The target is a DUF6634 family protein from Alphaproteobacteria, possibly just one domain of it.

Target sequence: MARRYTTELVSLYNQALDAVEQRDKFDLGAAPVLTGYVSVKVPTGRIFMFGNATDHPLLGNTLISTSDLVWLDHDVKIARTVSRFYRIEAKADFPKGSLVAAGYLWGRVLGDEELQCMLRENADRFRKLMN

Starting nanobody (VHH), numbered sequentially along the chain: QVQLVESGGGLVQPGGSLRLSCAASGFTSIILSMGWYRQAPGKQRELVARFDVLGGTNYADSVKGRFTISGDNAKNTVYLQMNSLKPEDTAVYYCNAKAGRPGYDDIQEDYWGQGTQVTVSS

Folding the sequences together gives this model.
């Protein structure tokens, strides 16, 4: 099965990785808050967060799905998607291993250890795809 | 092109059942939630049933216990099973999806089908 990542996603993912490396230069306290969140892997290997956003600059206060999750640190409670940083709080209490949205799939809820493993794998993958 | 196509409406007697379907196509991003709304003549459109990607579901009080929303992810299709139908359920039923627009940002939009008529009458 062939996976296709657009050149735009590869570029944005790598820009987000660069932003993580230089995160001290960002005002992370101004980032929107994502509460009740969960991280979900889809079959393509892409990982997303879902949760309740507060002070989202485009969406306001509402349930959202993020763009691709790039990096997450549980100790400092910050995450980076290809679009922006989020402050994260109050992870949703979902069983890892399965997520059944009533009709539109999918993927698998990731526990903390597996999430970090897969984010490292994705970071390596997207760095290699950059030309 | 993003499309939502409803089917399964029709005429049914009180106490009967119908199953509505909504097939989704053309989405290039993850759908956050999908649901059904209805509008009777001279009334405001109202939520009937909705689910989100986190497994949350919402039903209007008037349909709880009678209607069930479900889906088939292999077909990108959402269903509304309507049992114990009443004349008050007569309306045009609309499928809705909230999903990210094309691109890799967090912007989400609502997409609507054209509707399917459900009539509950003797």
């Amino acid at each position: 099965m062939a996976r296709r990542y657009t050149t735009e996603l590869v570029s944005l993912y790598n820009q987000a990785l660069d932003a993580v490396e230089q995160r001290d230069k960002f005002d992370l306290g101004a980032a929107p808050v994502l509460t009740g969140y969960v991280s979900v892997k889809v079959p393509t290997g892409r990982i997303f967060m879902f949760g309740n956003a507060t002070d989202h600059p485009l969406l306001g206060n509402t349930l959202i799905s993020t763009s691709d999750l790039v990096w997450l640190d549980h100790d400092v409670k910050i995450a980076r998607t290809v679009s922006r940083f989020y402050r994260i709080e109050a992870k949703a209490d979902f069983p890892k291993g399965s997520l059944v949205a009533a009709g539109y799939l999918w993927g698998r809820v990731l526990g903390d250890e597996e999430l970090q493993c897969m984010l490292r794998e994705n970071a390596d993958r997207f760095r290699k795809l950059m030309n | 092109q993003v499309q939502l196509v409803e089917s399964g409406g029709g005429l049914v007697q009180p106490g009967g059942s119908l199953r509505l379907s909504c097939a989704a196509s053309g989405f290039t991003s993850i759908i956050l939630s999908m649901g059904w709304y209805r509008q009777a003549p001279g009334k405001q459109r109202e939520l009937v049933a909705r689910f989100d990607v986190l497994g949350g579901t919402n039903y209007a009080d008037s349909v709880k216990g009678r209607f069930t929303i479900s889906g088939d992810n292999a077909k990108n299709t959402v269903y509304l099973q309507m049992n114990s139908l009443k004349p008050e359920d007569t309306a045009v039923y609309y499928c809705n999806a909230k999903a990210g627009r094309p691109g890799y940002d967090d912007i989400q939009e609502d997409y609507w089908g054209q509707g399917t008529q459900v009539t509950v009458s003797s």

All structures and binding changes here are computed from predicted interfaces, and none is measured.

The first mutant, F51I/D105S, gives a predicted loss in affinity relative to the starting design. The binder's Phe51, in CDR2, has no steady contact with the target, and its Asp105, in CDR3, only grazes the target's Ser67 and Ser83. The mutant cannot be placed on the target with confidence, and such sparse contacts do not explain why. Losing an aromatic ring or a negative charge could alter how the loops sit. The starting design remains the running best.

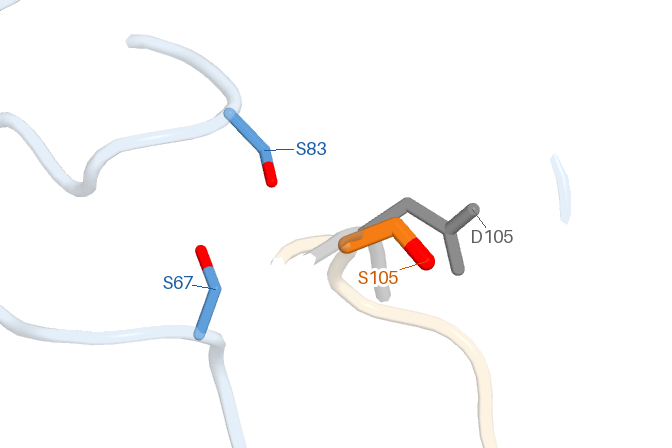
D105S near the target's Ser67 and Ser83, with the old side chain in gray, the new one in orange and target residues in blue. These views use one predicted model apiece and draw its polar contacts as dashes; the text follows the consensus of the predictions, so the two can differ.

L32F/D105N is predicted to bind much more weakly, and no reliable pose emerges. The binder's Leu32, in CDR1, rests against the target's Phe50, Leu63, Ile64 and Ser65, a largely hydrophobic patch of strand residues. Phenylalanine is also hydrophobic, but its larger, rigid ring may not fit where leucine does. Asparagine at 105 keeps the shape of aspartate while removing the charge, so either substitution could be responsible. Neither is kept.

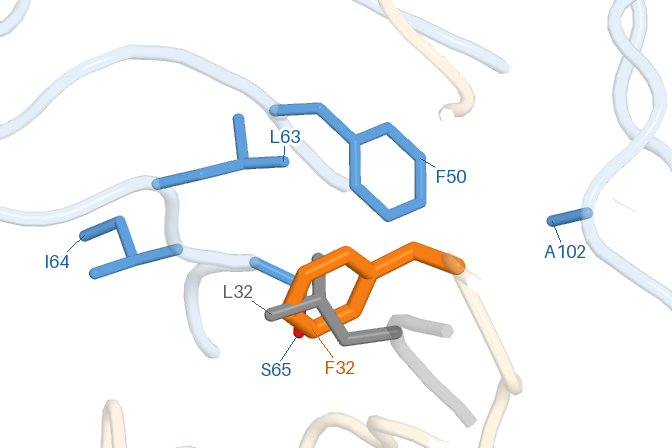
L32F with the target's Phe50, Leu63, Ile64, Ser65 and Ala102.

With I30T/G55S, predicted affinity falls. Ile30 of CDR1 lies against the target's Phe48 and Phe50, whose aromatic rings suit a branched hydrocarbon side chain. Threonine is smaller and brings a hydroxyl, so it probably covers them less well. The binder's Gly55, in CDR2, makes no lasting contact, although replacing a glycine can restrict a turn. The mutant's binding position is uncertain, and the starting design stays in place.

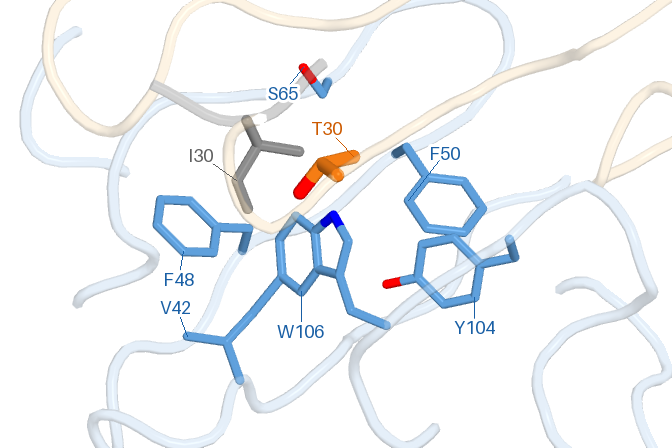
I30T with the target's Val42, Phe48, Phe50, Ser65, Tyr104 and Trp106.

G100S/P102E brings a large predicted gain. Neither Gly100 nor Pro102 in the binder's CDR3 has a steady target contact. In the mutant, Ser100 hydrogen bonds to the target's Ser65, and Glu102 packs against the target's Phe48 and Leu105. The pose also shifts. The binder's Ile30 and Val53 reach the target's Ala102, and its Ile31 reaches the target's Gly103. In exchange, the binder's Ile30, Leu54 and framework Asn76 leave the target's Phe48, Val38 and Tyr104, respectively.

Glycine and proline both strongly affect backbone shape, so replacing them may let CDR3 settle differently as well as add contacts. The gain belongs to the pair, and this mutant becomes the running best.

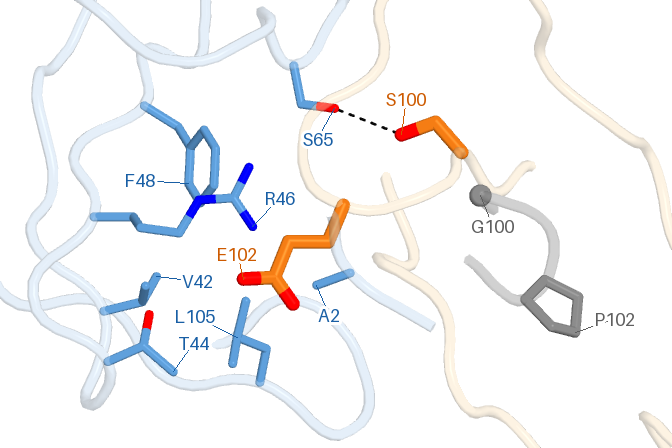
P102E and G100S, with the old binder laid onto the new pose, among target residues including Thr44, Arg46, Phe48, Ser65 and Leu105.

On that new background, E102D/D106S is predicted to destabilize the complex strongly. The binder's Asp102, shorter than glutamate by a methylene, forms a salt bridge with the target's Arg46 but no longer packs against Phe48 and Leu105. The binder's Asp106, which bonded to the target's His56, Arg84 and Tyr86 in the starting design, only brushes the target's Leu58 and Leu59 in the running best. Serine in its place packs against Leu58.

Elsewhere, the binder's Asp105 loses a hydrogen bond to the target's His56, and its Ile30 leaves the target's Ala102. The new salt bridge apparently does not make up for these losses, and both substitutions are dropped.

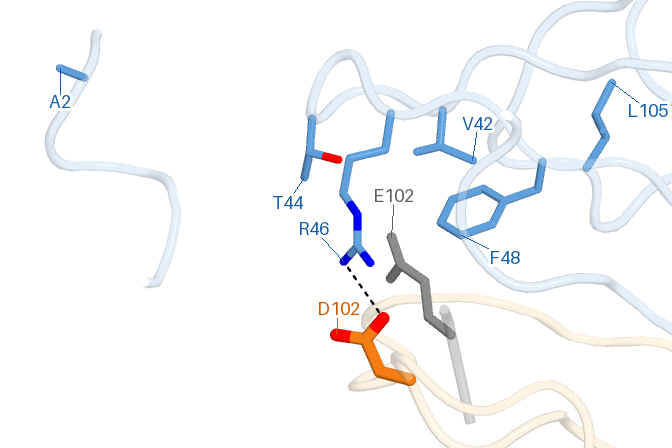
E102D among target residues including Val42, Thr44, Arg46, Phe48 and Leu105.

A large predicted loss follows from F27G/L54N, which has no dependable pose. Leu54 of CDR2 sits against the target's Phe50, Leu63 and Phe94. Asparagine is similar in size, but its polar amide is probably a poor partner for these hydrophobic side chains. The binder's Phe27 makes only glancing contact with the target's Tyr104, yet swapping its ring for glycine could loosen CDR1. The running best is unchanged.

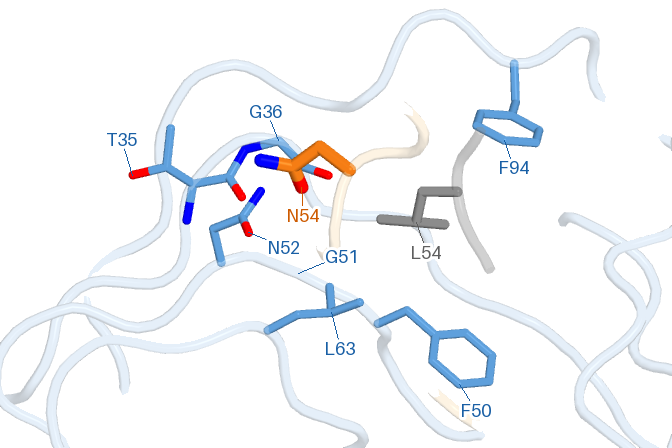
L54N, with the mutant laid onto the earlier design's pose, among target residues including Phe50, Gly51, Leu63 and Phe94.

S29F/E109Y is predicted to bind more tightly. In CDR1, Ser29 skims the target's Ala102, Gly103 and Tyr104, and Phe29 likewise only skims the target's Tyr104 and Leu105. Position 109 in CDR3 has no steady contact as either glutamate or tyrosine. The differences appear elsewhere: the binder's Ile30 returns to the target's Phe48, its Leu54 packs against Gly51, and its Glu102 packs against Thr44, while the binder's Ile30 and Val53 leave the target's Ala102.

The new rings' own contacts do not explain the gain, so the effect may be indirect, through the seating of the loops. Both substitutions are carried forward in the new running best.

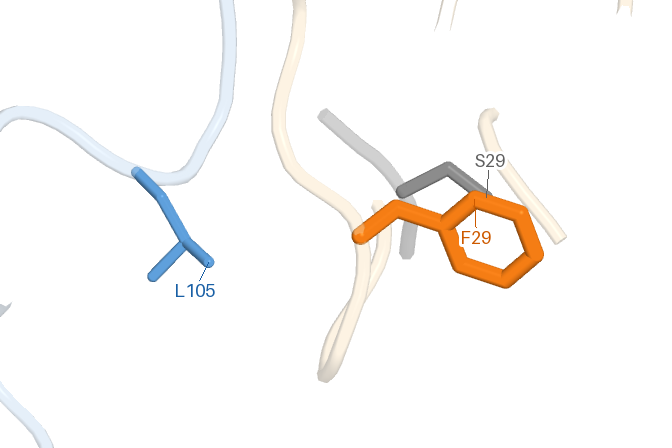
S29F beside the target's Leu105.

Predicted affinity falls sharply with F29H/D105I. In the running best, the binder's Asp105 occupies the polar site that Asp106 held at the start. It hydrogen bonds to the target's His56 and Tyr86, packs against His56 and Thr66, and forms a salt bridge with Arg84. An isoleucine side chain can supply neither the hydrogen bonds nor the charge, which is the likeliest reason for the loss. Histidine at 29 replaces a ring that only lightly touches the target's Tyr104 and Leu105. The mutant lacks a trustworthy pose and is set aside.

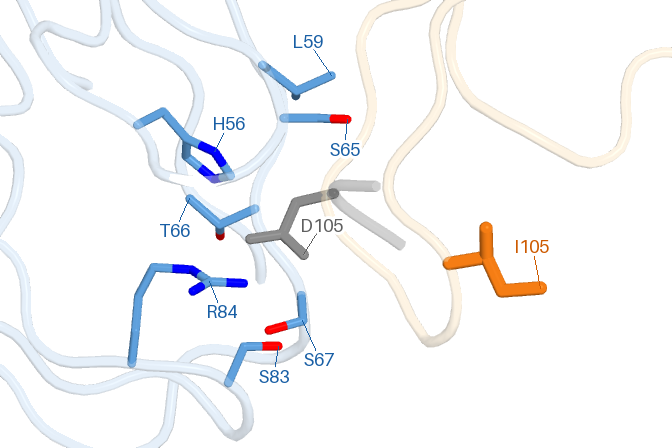
D105I, with the mutant laid onto the earlier design's pose, among target residues including His56, Thr66, Ser67 and Arg84.

D52P/S100N is also predicted to bind far more weakly, with its position on the target unresolved. The binder's Asp52 packs against the target's Leu63, and proline there removes a backbone NH and may distort CDR2 next to Val53 and Leu54. The binder's Ser100 is by now only in light contact with the target's Ser65, and the larger asparagine may not be accommodated. The two effects cannot be separated, and neither substitution is retained.

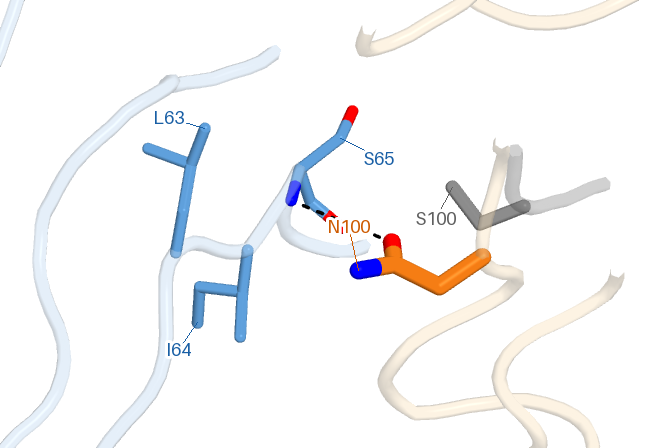
S100N with the target's Leu63, Ile64 and Ser65.

For F51Q/G103I, the result is a large predicted loss. The binder's position 51 has no steady target contact before or after. Its Gly103, in CDR3, lies loosely beside the target's Arg46, Phe48, Thr66, Ser67 and Asp68, whereas Ile103 grazes only Arg46 and Ser67. The pose moves, and the binder's Val53 gains contact with the target's Ala102 while its Asp105 gains a hydrogen bond to Ser83. However, the binder's Ile30 leaves the target's Phe48, its Leu54 leaves Gly51, and its Glu102 loses a hydrogen bond to Thr44.

CDR3 may need glycine's small size and flexibility here, though Phe51 could also be supporting the binder's fold. The running best stands.

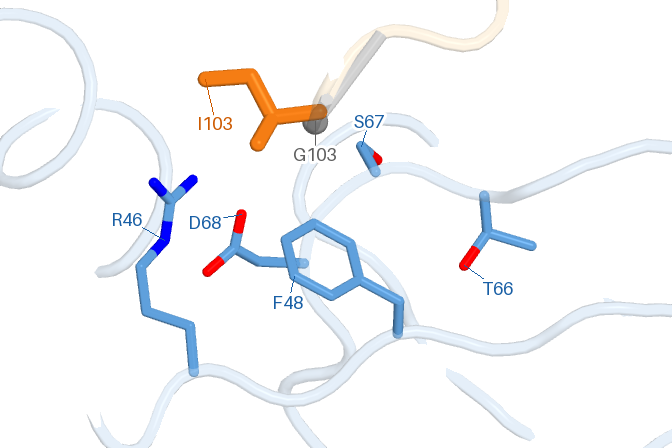
G103I with the target's Arg46, Phe48, Thr66, Ser67 and Asp68.

S100Y/E102W is predicted to destabilize the complex greatly, leaving no convincing pose. In the running best, the binder's Glu102 hydrogen bonds to the target's Thr44, forms a salt bridge with Arg46, and packs against Thr44 and Phe48. Glutamate suits this mixed site because it has both a short hydrocarbon stem and a charged tip. Tryptophan is much bulkier and cannot pair with arginine by charge. Tyrosine at 100 also adds a large ring where serine only brushes the target's Ser65. The pair is discarded.

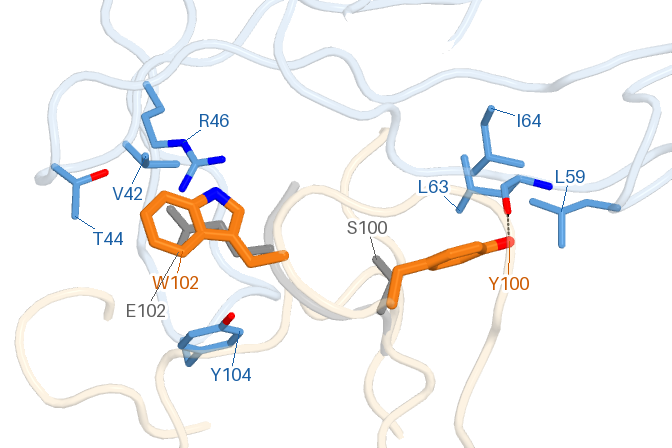
E102W and S100Y among target residues including Thr44, Arg46, Leu59, Leu63 and Ile64.

T28I/D105W produces a steep fall in predicted affinity, again without a reliable pose. The binder's Thr28, in CDR1, has no regular contact to lose. Tryptophan at 105, however, removes the carboxylate that engages the target's His56, Arg84 and Tyr86. Serine, asparagine, isoleucine and tryptophan have each appeared at this position in mutants predicted to bind more weakly. That suggests the negative charge matters, although each came with a second substitution. The running best keeps Thr28 and Asp105.

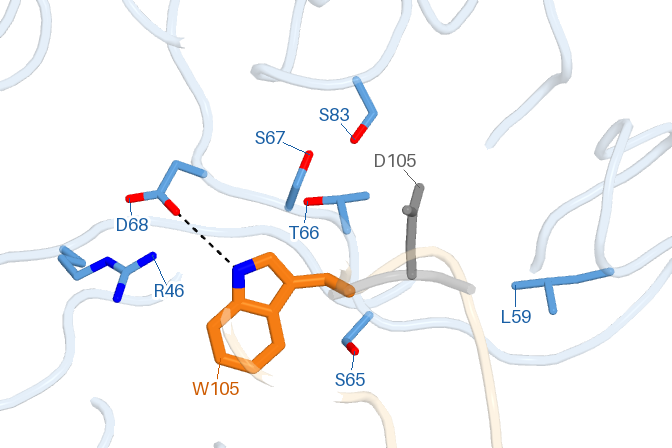
D105W among target residues including Arg46, Leu59, Thr66, Ser67 and Ser83.

S100R/Q108L is predicted to bind much more weakly. The binder's Arg100 makes more contact than serine did, packing against the target's Ser65 and hydrogen bonding to it and to the backbone of Ser65 and Thr66. The binder's Tyr104 also gains a hydrogen bond to the target's Thr6 and packs against Glu8 and Leu9. On the other side, the binder's Leu108 keeps Gln108's packing against the target's Leu59 but loses its hydrogen bond to the Leu63 backbone. The binder's Glu102 lets go of the target's Thr44, and its Leu54 of Gly51.

The added bonds seem to be worth less than the arrangement they replace, and the mutant is not carried forward.

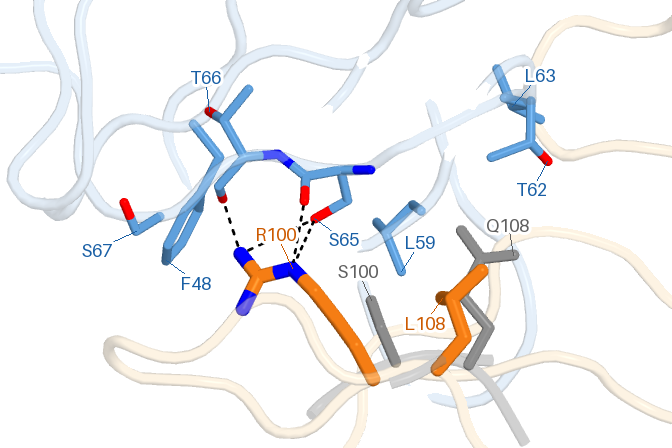
Q108L and S100R among target residues including Leu59, Leu63, Ser65 and Thr66.

I31H/Q108H gives a large predicted loss and a shifted pose. In CDR1, Ile31 packs against the target's Ala102 and Gly103, whereas His31 lies against the target's Trp106. In CDR3, His108 packs against the target's Leu63 and Ile64, giving up glutamine's contact with Leu59 and its backbone hydrogen bond. The binder's Glu102 gains packing against the target's Arg46, but its Ile30 and Leu32 both leave Ser65, and Leu32 also leaves Ile64.

The histidines find new partners, probably at the cost of pulling CDR1 off the target's strand. Both are dropped.

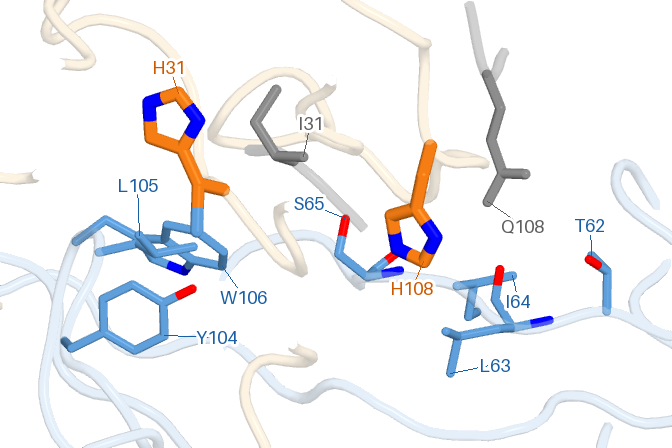
I31H and Q108H among target residues including Leu63, Ile64, Ser65 and Trp106.

With F29I/L54W, predicted affinity falls a long way. The binder's Trp54 keeps leucine's contacts with the target's Phe50, Gly51 and Leu63 and spreads onto Gly36, Tyr37, Val38 and Phe94. Its Ile29 loses even the light contact that phenylalanine had with the target's Tyr104 and Leu105. Meanwhile the binder's Ile30 leaves the target's Phe48, and its Glu102 stops packing against Thr44. Both of those contacts arrived with S29F/E109Y, so losing Phe29 may undo that seating, or the bulky tryptophan may displace its neighbors. Neither substitution is kept.

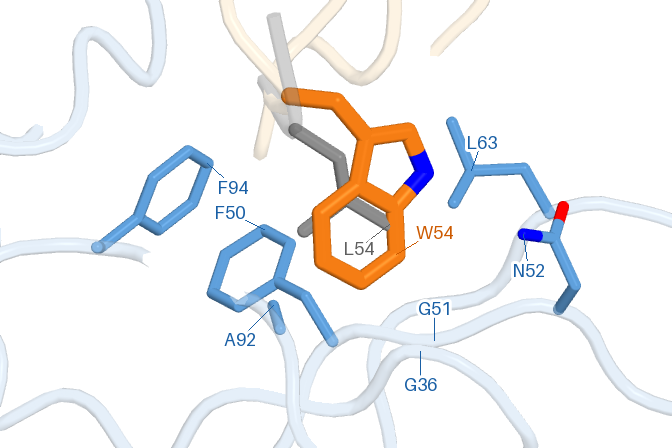
L54W among target residues including Gly36, Phe50, Gly51, Leu63 and Phe94.

The best design overall is S29F/G100S/P102E/E109Y. It has a confidently modelled interface and is predicted to bind much more tightly than the starting nanobody.

Final sequence: QVQLVESGGGLVQPGGSLRLSCAASGFTFIILSMGWYRQAPGKQRELVARFDVLGGTNYADSVKGRFTISGDNAKNTVYLQMNSLKPEDTAVYYCNAKASREGYDDIQYDYWGQGTQVTVSS

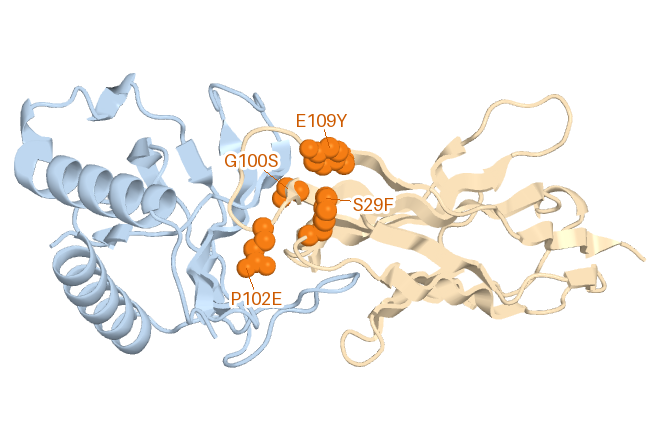
The whole final complex, with the target in pale blue, the binder in pale orange and the side chains that differ from the start as orange spheres.

Against this target, the predictions favor medium-sized aliphatic side chains over the strand surface around Phe48, Phe50, Leu63 and Ile64. The binder supplies these with Ile30, Leu32, Val53 and Leu54, while its Asp52 also rests on Leu63. The binder's Ile31, Met34, Asn73 and Asn76 extend the interface onto the target's loop from Ala102 to Trp106. From CDR3, the predictions favor a glutamate at 102 for the target's Thr44, Arg46 and Phe48, an aspartate at 105 for its His56, Arg84 and Tyr86, and a glutamine at 108 to bond to its Leu63 backbone. Small residues at binder positions 100 and 103 and aromatics at 29 and 109 accompany the best predicted binding despite making little or no direct contact.

The predictions disfavor polar or bulky replacements in the binder's hydrophobic patch, shortening or neutralizing Glu102, removing the charge at 105, and putting larger side chains at 100 or 103. Extra contacts are no guarantee of a predicted gain when existing ones are lost. Every substitution was tried as part of a pair, so these preferences for individual positions remain inferences.